Designing a minibinder against a DUF3806 domain-containing protein

Target sequence: MNSVLKNTINYRKEWNKKLKKMIINNLEKIVKESGLKAEVIVHDQYEGLEAISLFAGAKESGIYEKVSDGVKKPLIRTGGMLMFQQLFNGKISIWVNYPYIEGIGDPKAPKMLEIVRPHELKEVNILRYAEQFVEAITEWEDYDDDLPPAAGIGFNHQAASIK

Starting binder sequence: MTEEEEIEKVLEFAERRAKDLSEEDGKNVYKQGLHILDIFKEASPRGITKQFADFAIEILDEI

A model of the two together, with the target as the first chain:
Amino acid sequence: MNSVLKNTINYRKEWNKKLKKMIINNLEKIVKESGLKAEVIVHDQYEGLEAISLFAGAKESGIYEKVSDGVKKPLIRTGGMLMFQQLFNGKISIWVNYPYIEGIGDPKAPKMLEIVRPHELKEVNILRYAEQFVEAITEWEDYDDDLPPAAGIGFNHQAASIK
Amino acid sequence: MTEEEEIEKVLEFAERRAKDLSEEDGKNVYKQGLHILDIFKEASPRGITKQFADFAIEILDEI
Repeated sequence: MNSVLKNTINYRKEWNKKLKKMIINNLEKIVKESGLKAEVIVHDQYEGLEAISLFAGAKESGIYEKVSDGVKKPLIRTGGMLMFQQLFNGKISIWVNYPYIEGIGDPKAPKMLEIVRPHELKEVNILRYAEQFVEAITEWEDYDDDLPPAAGIGFNHQAASIK
Repeated sequence: MTEEEEIEKVLEFAERRAKDLSEEDGKNVYKQGLHILDIFKEASPRGITKQFADFAIEILDEI
């Protein structure tokens, strides 16, 4: 019991002292150097349960849904999100939310990348997760830009892309 | 299910997990559930869908 509580306290100290800032700084550097239209967001309303996300925003898809006679509603596209989430036991959950166009197919479930202890999360690991995220949204956006809006409904190459 | 029903599903799971823990850890699990849902509302244009609620439960189940 005492060793488990001591580990949680130490994990939270690692987050507060160094890791939180390291994640933020590395994600901001990646955004700046890559030119990715994304925002680093800090979620710190619950002490000990903080999170840092790289959010690729939301914008109109260019597709419209007819709601009534003479009224059209633009369908919104999200660009996805990379999350570094502090868990209550002090470990860090890293996961990805994929791009999605409102009303076009079912949203892809988020994917858990890893749950790690704070000391296991180095700058090279942050870069690797961000590269995976950037590749995923870039491939998704490039494919979407190449297809007419109706063809996007039939887009289903996720099995071929997963190896 | 409605967004409210999906949110209730996540929080009920967090509450069940909390009952097997110390009072402090139980409050932290419940707060974790709230925080995850807040993040997901920012990430999802449709709010808390079944897919997001199920993933929130997956996260809570790992801790």

All structures and binding effects here are computed rather than measured, so they may be mistaken.

1. The binder's I36, on helix 2, only grazes the target's Q85. What happens with I36->R? Predicted affinity decreases, so the starting design remains the parent, the best design so far, on which the next step builds. The variant cannot be placed on the target with confidence, so it is only a guess that a long, charged side chain fits poorly here.

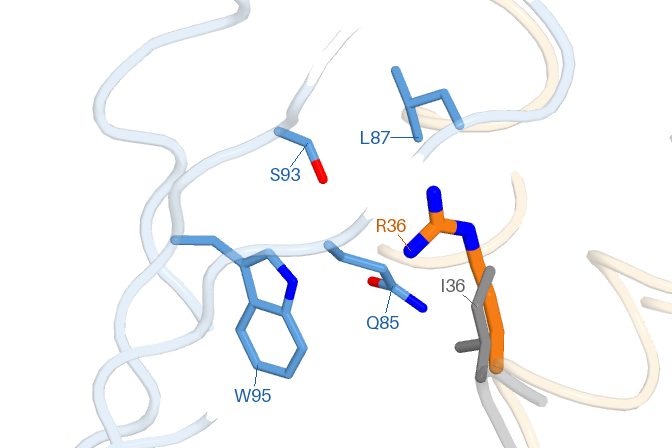
I36->R, with the old side chain in gray, the new one in orange and target residues Q85, L87, S93 and W95 in blue. In every panel, a dashed line is a polar contact in that particular model; the text goes by what most predictions agree on, which may be fewer bonds.

2. How does I36->V, which shortens the same side chain beside the target's Q85, compare? Predicted binding is essentially unchanged, and I36 stays. Valine brushes Q85 as isoleucine does, suggesting that either branched, nonpolar residue suits this spot.

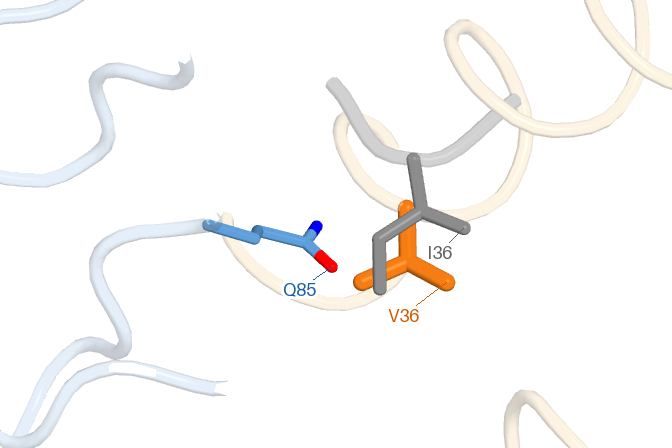
I36->V beside the target's Q85.

3. On helix 3, the binder's E62 rests against the target's I115. What does reversing its charge with E62->K do? The substitution is predicted to boost binding and joins the parent. Lysine lies against the same I115, so the contacts do not explain the gain, though a positive charge may suit the surroundings better.

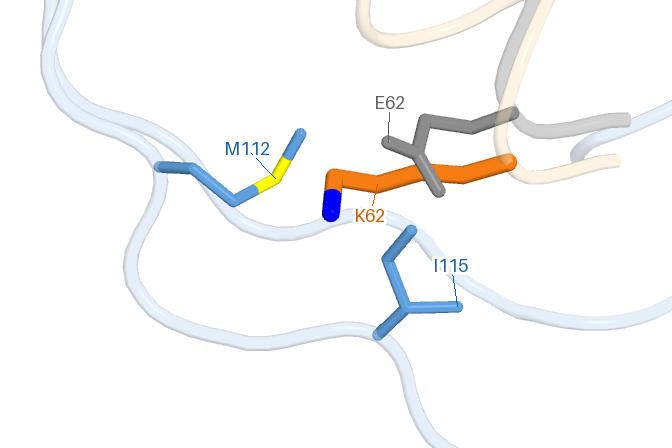
E62->K with the target's M112 and I115.

4. The binder's N28, on helix 2, meets F88 in a target loop. Does the nonpolar substitution N28->M make a difference? The variant ties with the parent in silico and is set aside. Methionine touches both F88 and the target's L49, but the binder's H35 stops packing against L49, so the changes may cancel.

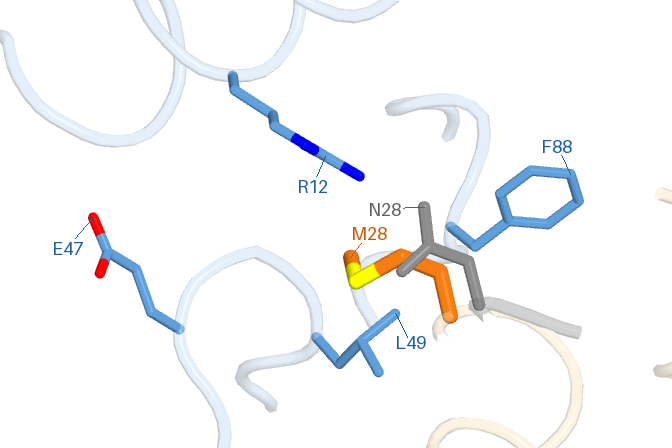
N28->M with target residues including L49 and F88.

5. A turn earlier, the binder's D25 makes only glancing contact with the target's F88. What comes of removing its charge with D25->N? Predicted affinity holds steady, and the parent keeps D25. Asparagine sits more fully against F88, but a small polar group probably gains little from an aromatic ring.

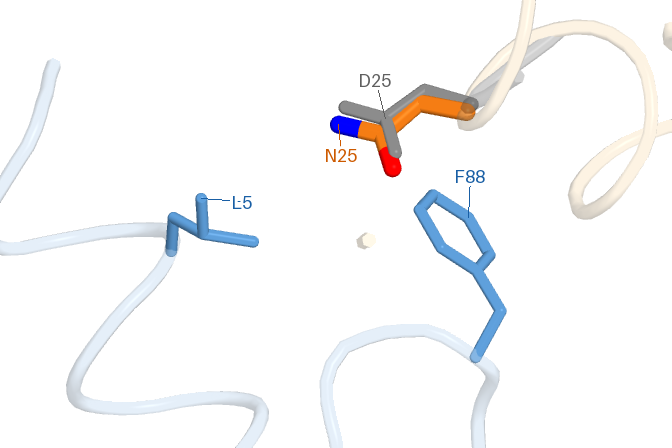
D25->N with the target's L5 and F88.

6. Near the other end of helix 2, the binder's E42 just reaches the target's H43. How does the neutral replacement E42->Q fare? It is predicted to bind about as well as the parent and is not adopted. Glutamine also only skims H43, so the charge here seems to matter little.

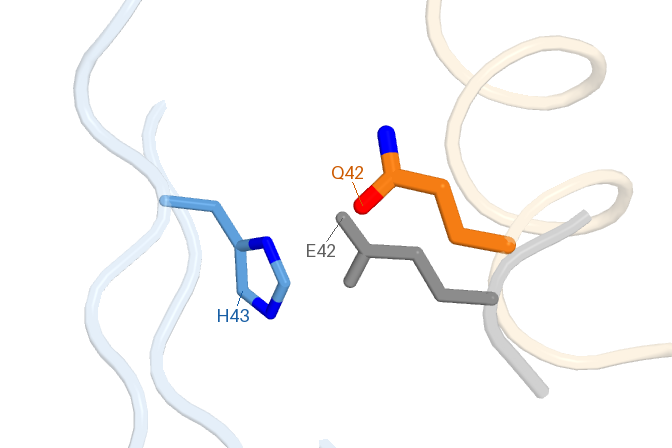
E42->Q beside the target's H43.

7. The binder's V29, on helix 2, leans on the target's F88. What is the effect of adding a carbon with V29->L? Predicted affinity increases, and L29 is carried forward. Its partner is still F88, but the longer nonpolar side chain plausibly covers the ring more completely.

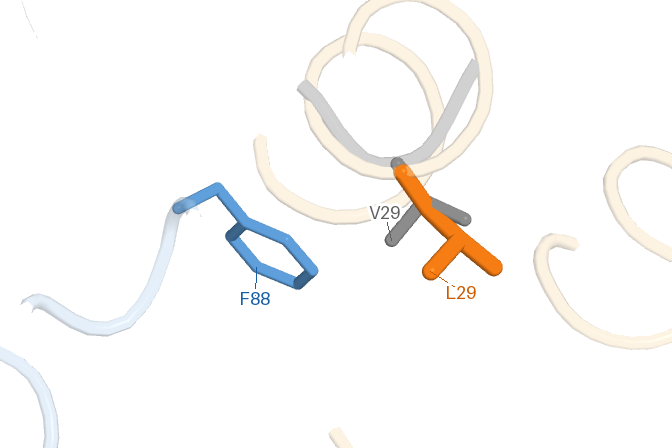
V29->L beside the target's F88.

8. In the middle of helix 2, the binder's Q32 touches the target's L49 and L87 and hydrogen-bonds to the backbone of Q86 and F88. What follows from Q32->Y? The variant underperforms in silico, so Q32 stays. Tyrosine contacts the target's L49 and Q85 and hydrogen-bonds to Q85, but the backbone bonds are gone. The binder also shifts: its K31, I36 and I39 find new partners, while its K31 and H35 lose hold of L49. The ring probably cannot stand in for an amide that can both donate and accept backbone hydrogen bonds.

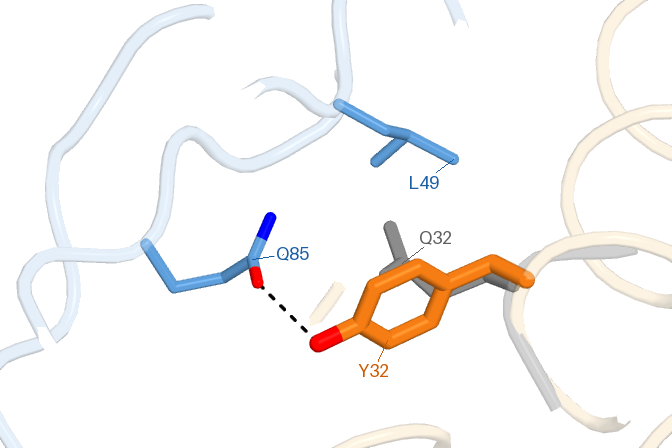
Q32->Y with the target's L49 and Q85, the old binder overlaid on the new pose.

9. The binder's D38, also on helix 2, has no consistent partner on the target. Does D38->T change anything? Predicted binding stays level, and the parent is retained. Threonine makes no lasting contact either, which likely explains the indifference.

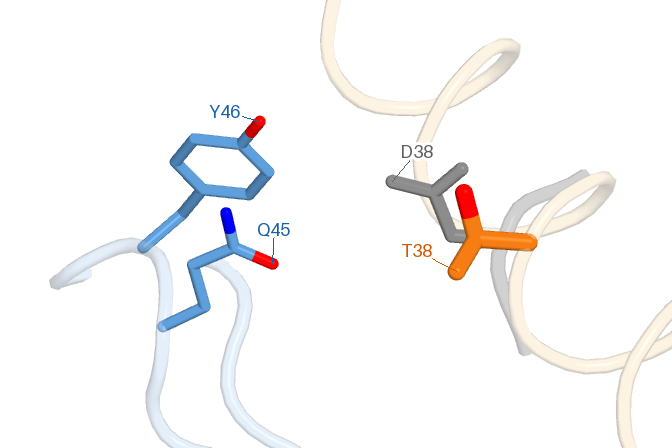
D38->T with the target's Q45 and Y46.

10. On helix 3, the binder's F55 sits among the target's W95, P110, K111 and M112. What happens when F55->L removes its ring? The variant is predicted to bind better and becomes the parent. Leucine keeps W95, P110 and M112, and the binder's E58 and K62 now reach M112 too. Meanwhile K62 leaves the target's I115, and the binder's R46 stops packing against the target's Y100. A smaller nonpolar residue may let the helix settle more comfortably on this hydrophobic patch.

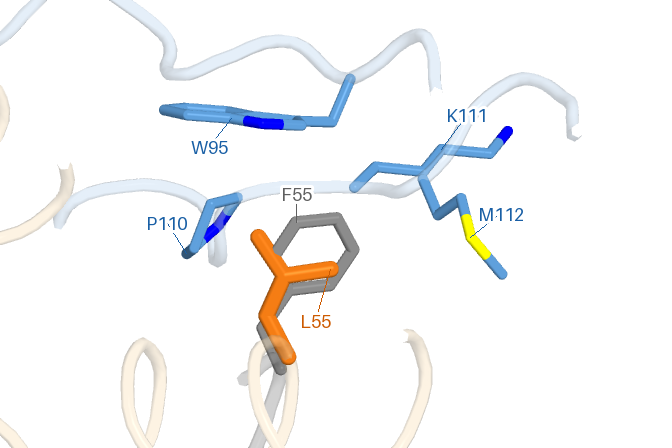
F55->L among the target's W95, P110, K111 and M112.

11. A turn along, the binder's I59 lightly brushes the target's Q85, L87, S93, W95, M112 and I115. How does a polar ring, I59->H, do there? It is predicted to diminish binding and is dropped. Histidine hydrogen-bonds to S93 and presses against W95 and M112, while the binder's K62 regains I115. These added contacts do not explain the decline; perhaps burying a polar ring among mostly nonpolar neighbors costs more than the bond repays.

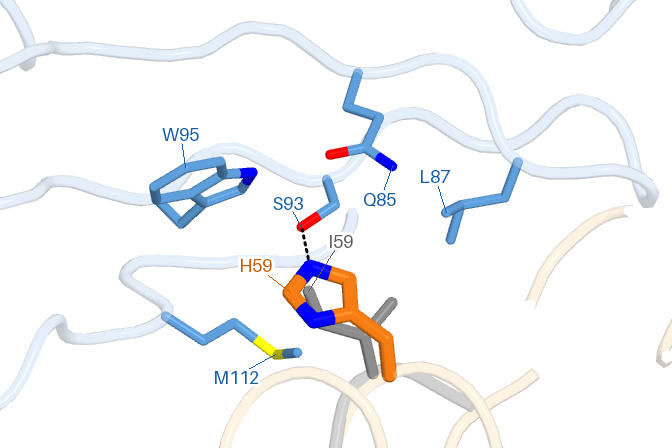
I59->H among the target's Q85, L87, S93, W95 and M112.

12. The binder's F52, on helix 3, lies against the target's N97 and P110. What does trading its ring for an amide, F52->Q, bring? The variant outperforms the parent in silico and replaces it. Glutamine hydrogen-bonds to N97, which suggests that this polar strand residue prefers a matching amide. Helix 2 adjusts too, losing some contacts but gaining hydrogen bonds from its Q32 to the target's Q86 backbone, and between the backbones of its A43 and the target's G79.

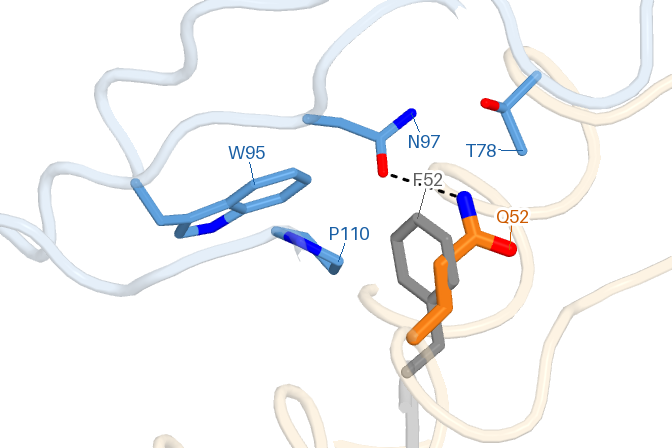
F52->Q with the target's T78, W95, N97 and P110.

13. In this parent, the binder's Q32 bonds to the target backbone at Q86 and F88 and touches L87. What about Q32->F? Predicted affinity decreases sharply, and glutamine is kept. Phenylalanine meets the target's L49 and Q85 without any hydrogen bond, while the binder's D25 loses F88 and its K31 loses L49. As with tyrosine, the missing backbone bonds are the likely cause.

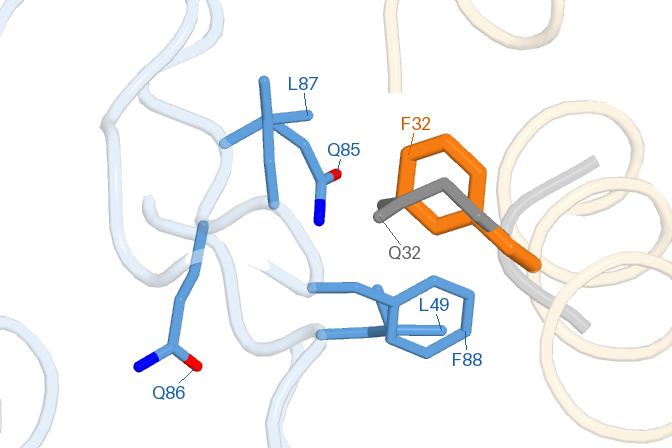
Q32->F with the target's L49, Q85, Q86, L87 and F88.

14. The binder's L55 now contacts the target's W95, P110, K111 and M112. How does L55->Q, similar in size but polar, compare? It is predicted to bind far worse, so leucine stays. Glutamine retains only P110, and the hydrogen bonds from the binder's Q52 and A43 to the target's N97 and G79 disappear. The patch appears to need a nonpolar partner, with leucine fitting better than phenylalanine.

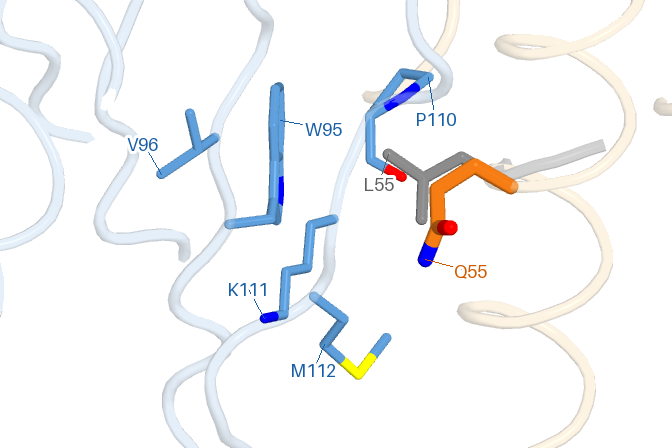
L55->Q among the target's W95, V96, P110, K111 and M112.

15. The binder's Q52 hydrogen-bonds to the target's N97. What happens when Q52->K puts a charge there? The substitution is predicted to diminish binding greatly and is discarded. Lysine hardly reaches the target's N97 and P110, and the bonds to the target backbone at Q86 and G79 are lost. Polarity alone seems insufficient: the neutral amide probably offers a bonding geometry that lysine and phenylalanine lack.

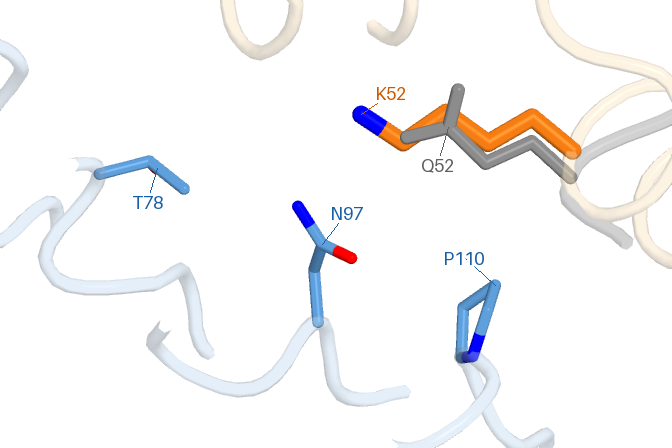
Q52->K with the target's T78, N97 and P110.

16. On helix 2, the binder's I39 nestles against the target strand residues H43, M81, M83 and W95. What is the result of I39->D? The variant is predicted to bind worse, and I39 remains. Aspartate keeps only M83 and W95. Despite new contacts nearby, the binder's H35 and A43 lose their bonds to the target backbone, and its L55 leaves W95. A short, charged side chain is probably a poor match for this largely nonpolar surface.

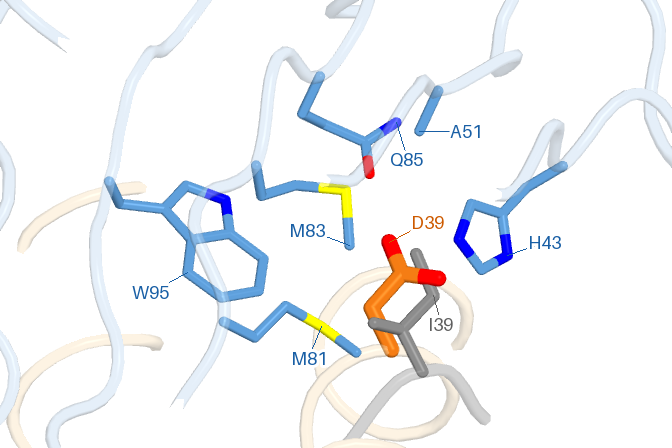
I39->D with target residues including H43, M81, M83 and W95.

17. The binder's H35, on helix 2, touches the target's Y46 and hydrogen-bonds to the backbone of L49. Where does H35->F lead? Predicted affinity is about the same, so histidine stays. Phenylalanine gives up the bond but spreads across the target's H43, Y46, L49 and A51, and the broader packing may make up the difference.

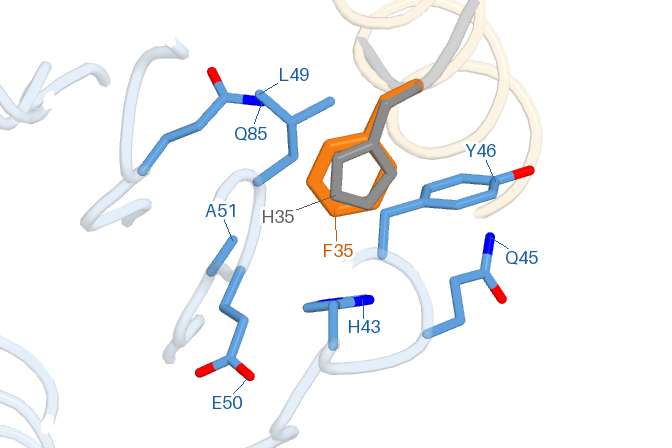
H35->F with target residues including H43, Y46, L49 and A51.

18. The binder's K62 lies along the target's M112 and I115. How does the nonpolar substitution K62->I perform? It underperforms in silico by a wide margin, and lysine is kept. Isoleucine touches the same residues, so local contacts do not explain the drop, although changes elsewhere include loss of the bond between the binder's A43 and the target's G79. Since lysine also beats glutamate, its positive charge and flexible reach may both matter.

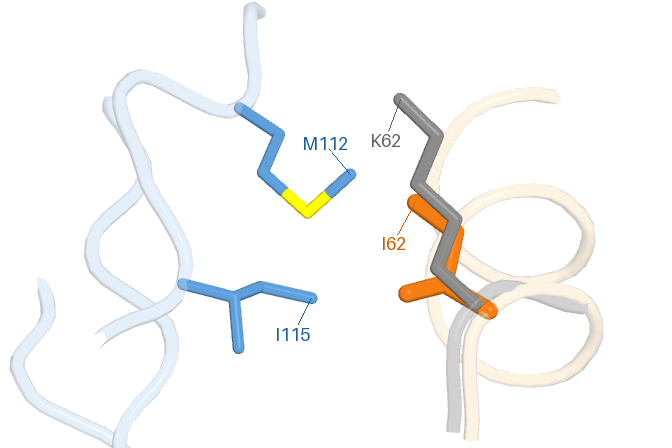
K62->I with the target's M112 and I115.

The best design overall is the parent formed in step 12. It carries E62->K, V29->L, F55->L and F52->Q and is predicted to bind far better than the start, with a confidently modelled interface.

Final binder sequence: MTEEEEIEKVLEFAERRAKDLSEEDGKNLYKQGLHILDIFKEASPRGITKQQADLAIEILDKI

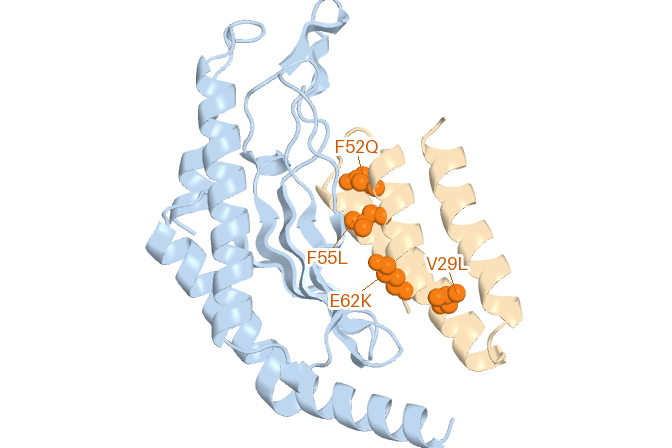
The final complex, with the target in pale blue, the binder in pale orange and side chains that differ from the start as orange spheres.

What does this target want from a binder? The predictions favor medium-sized aliphatic side chains on its nonpolar patches: binder L29 on target F88, binder I39 on target M81, M83 and W95, binder L55 on target W95, P110 and M112, and binder I59 on target W95. They also favor neutral amides where hydrogen bonds are available, with binder Q32 meeting the target backbone at Q86 and F88, and binder Q52 meeting target N97. At binder position 62, beside target M112 and I115, lysine is preferred over glutamate or isoleucine.

Binder positions 25, 28, 35, 38 and 42 tolerate the substitutions tried, as does 36 with valine, without predicted gain. The predictions argue against aromatic rings at 32, arginine at 36, aspartate at 39, lysine at 52 and polar replacements at 55 or 59, even when the new residue forms a hydrogen bond of its own.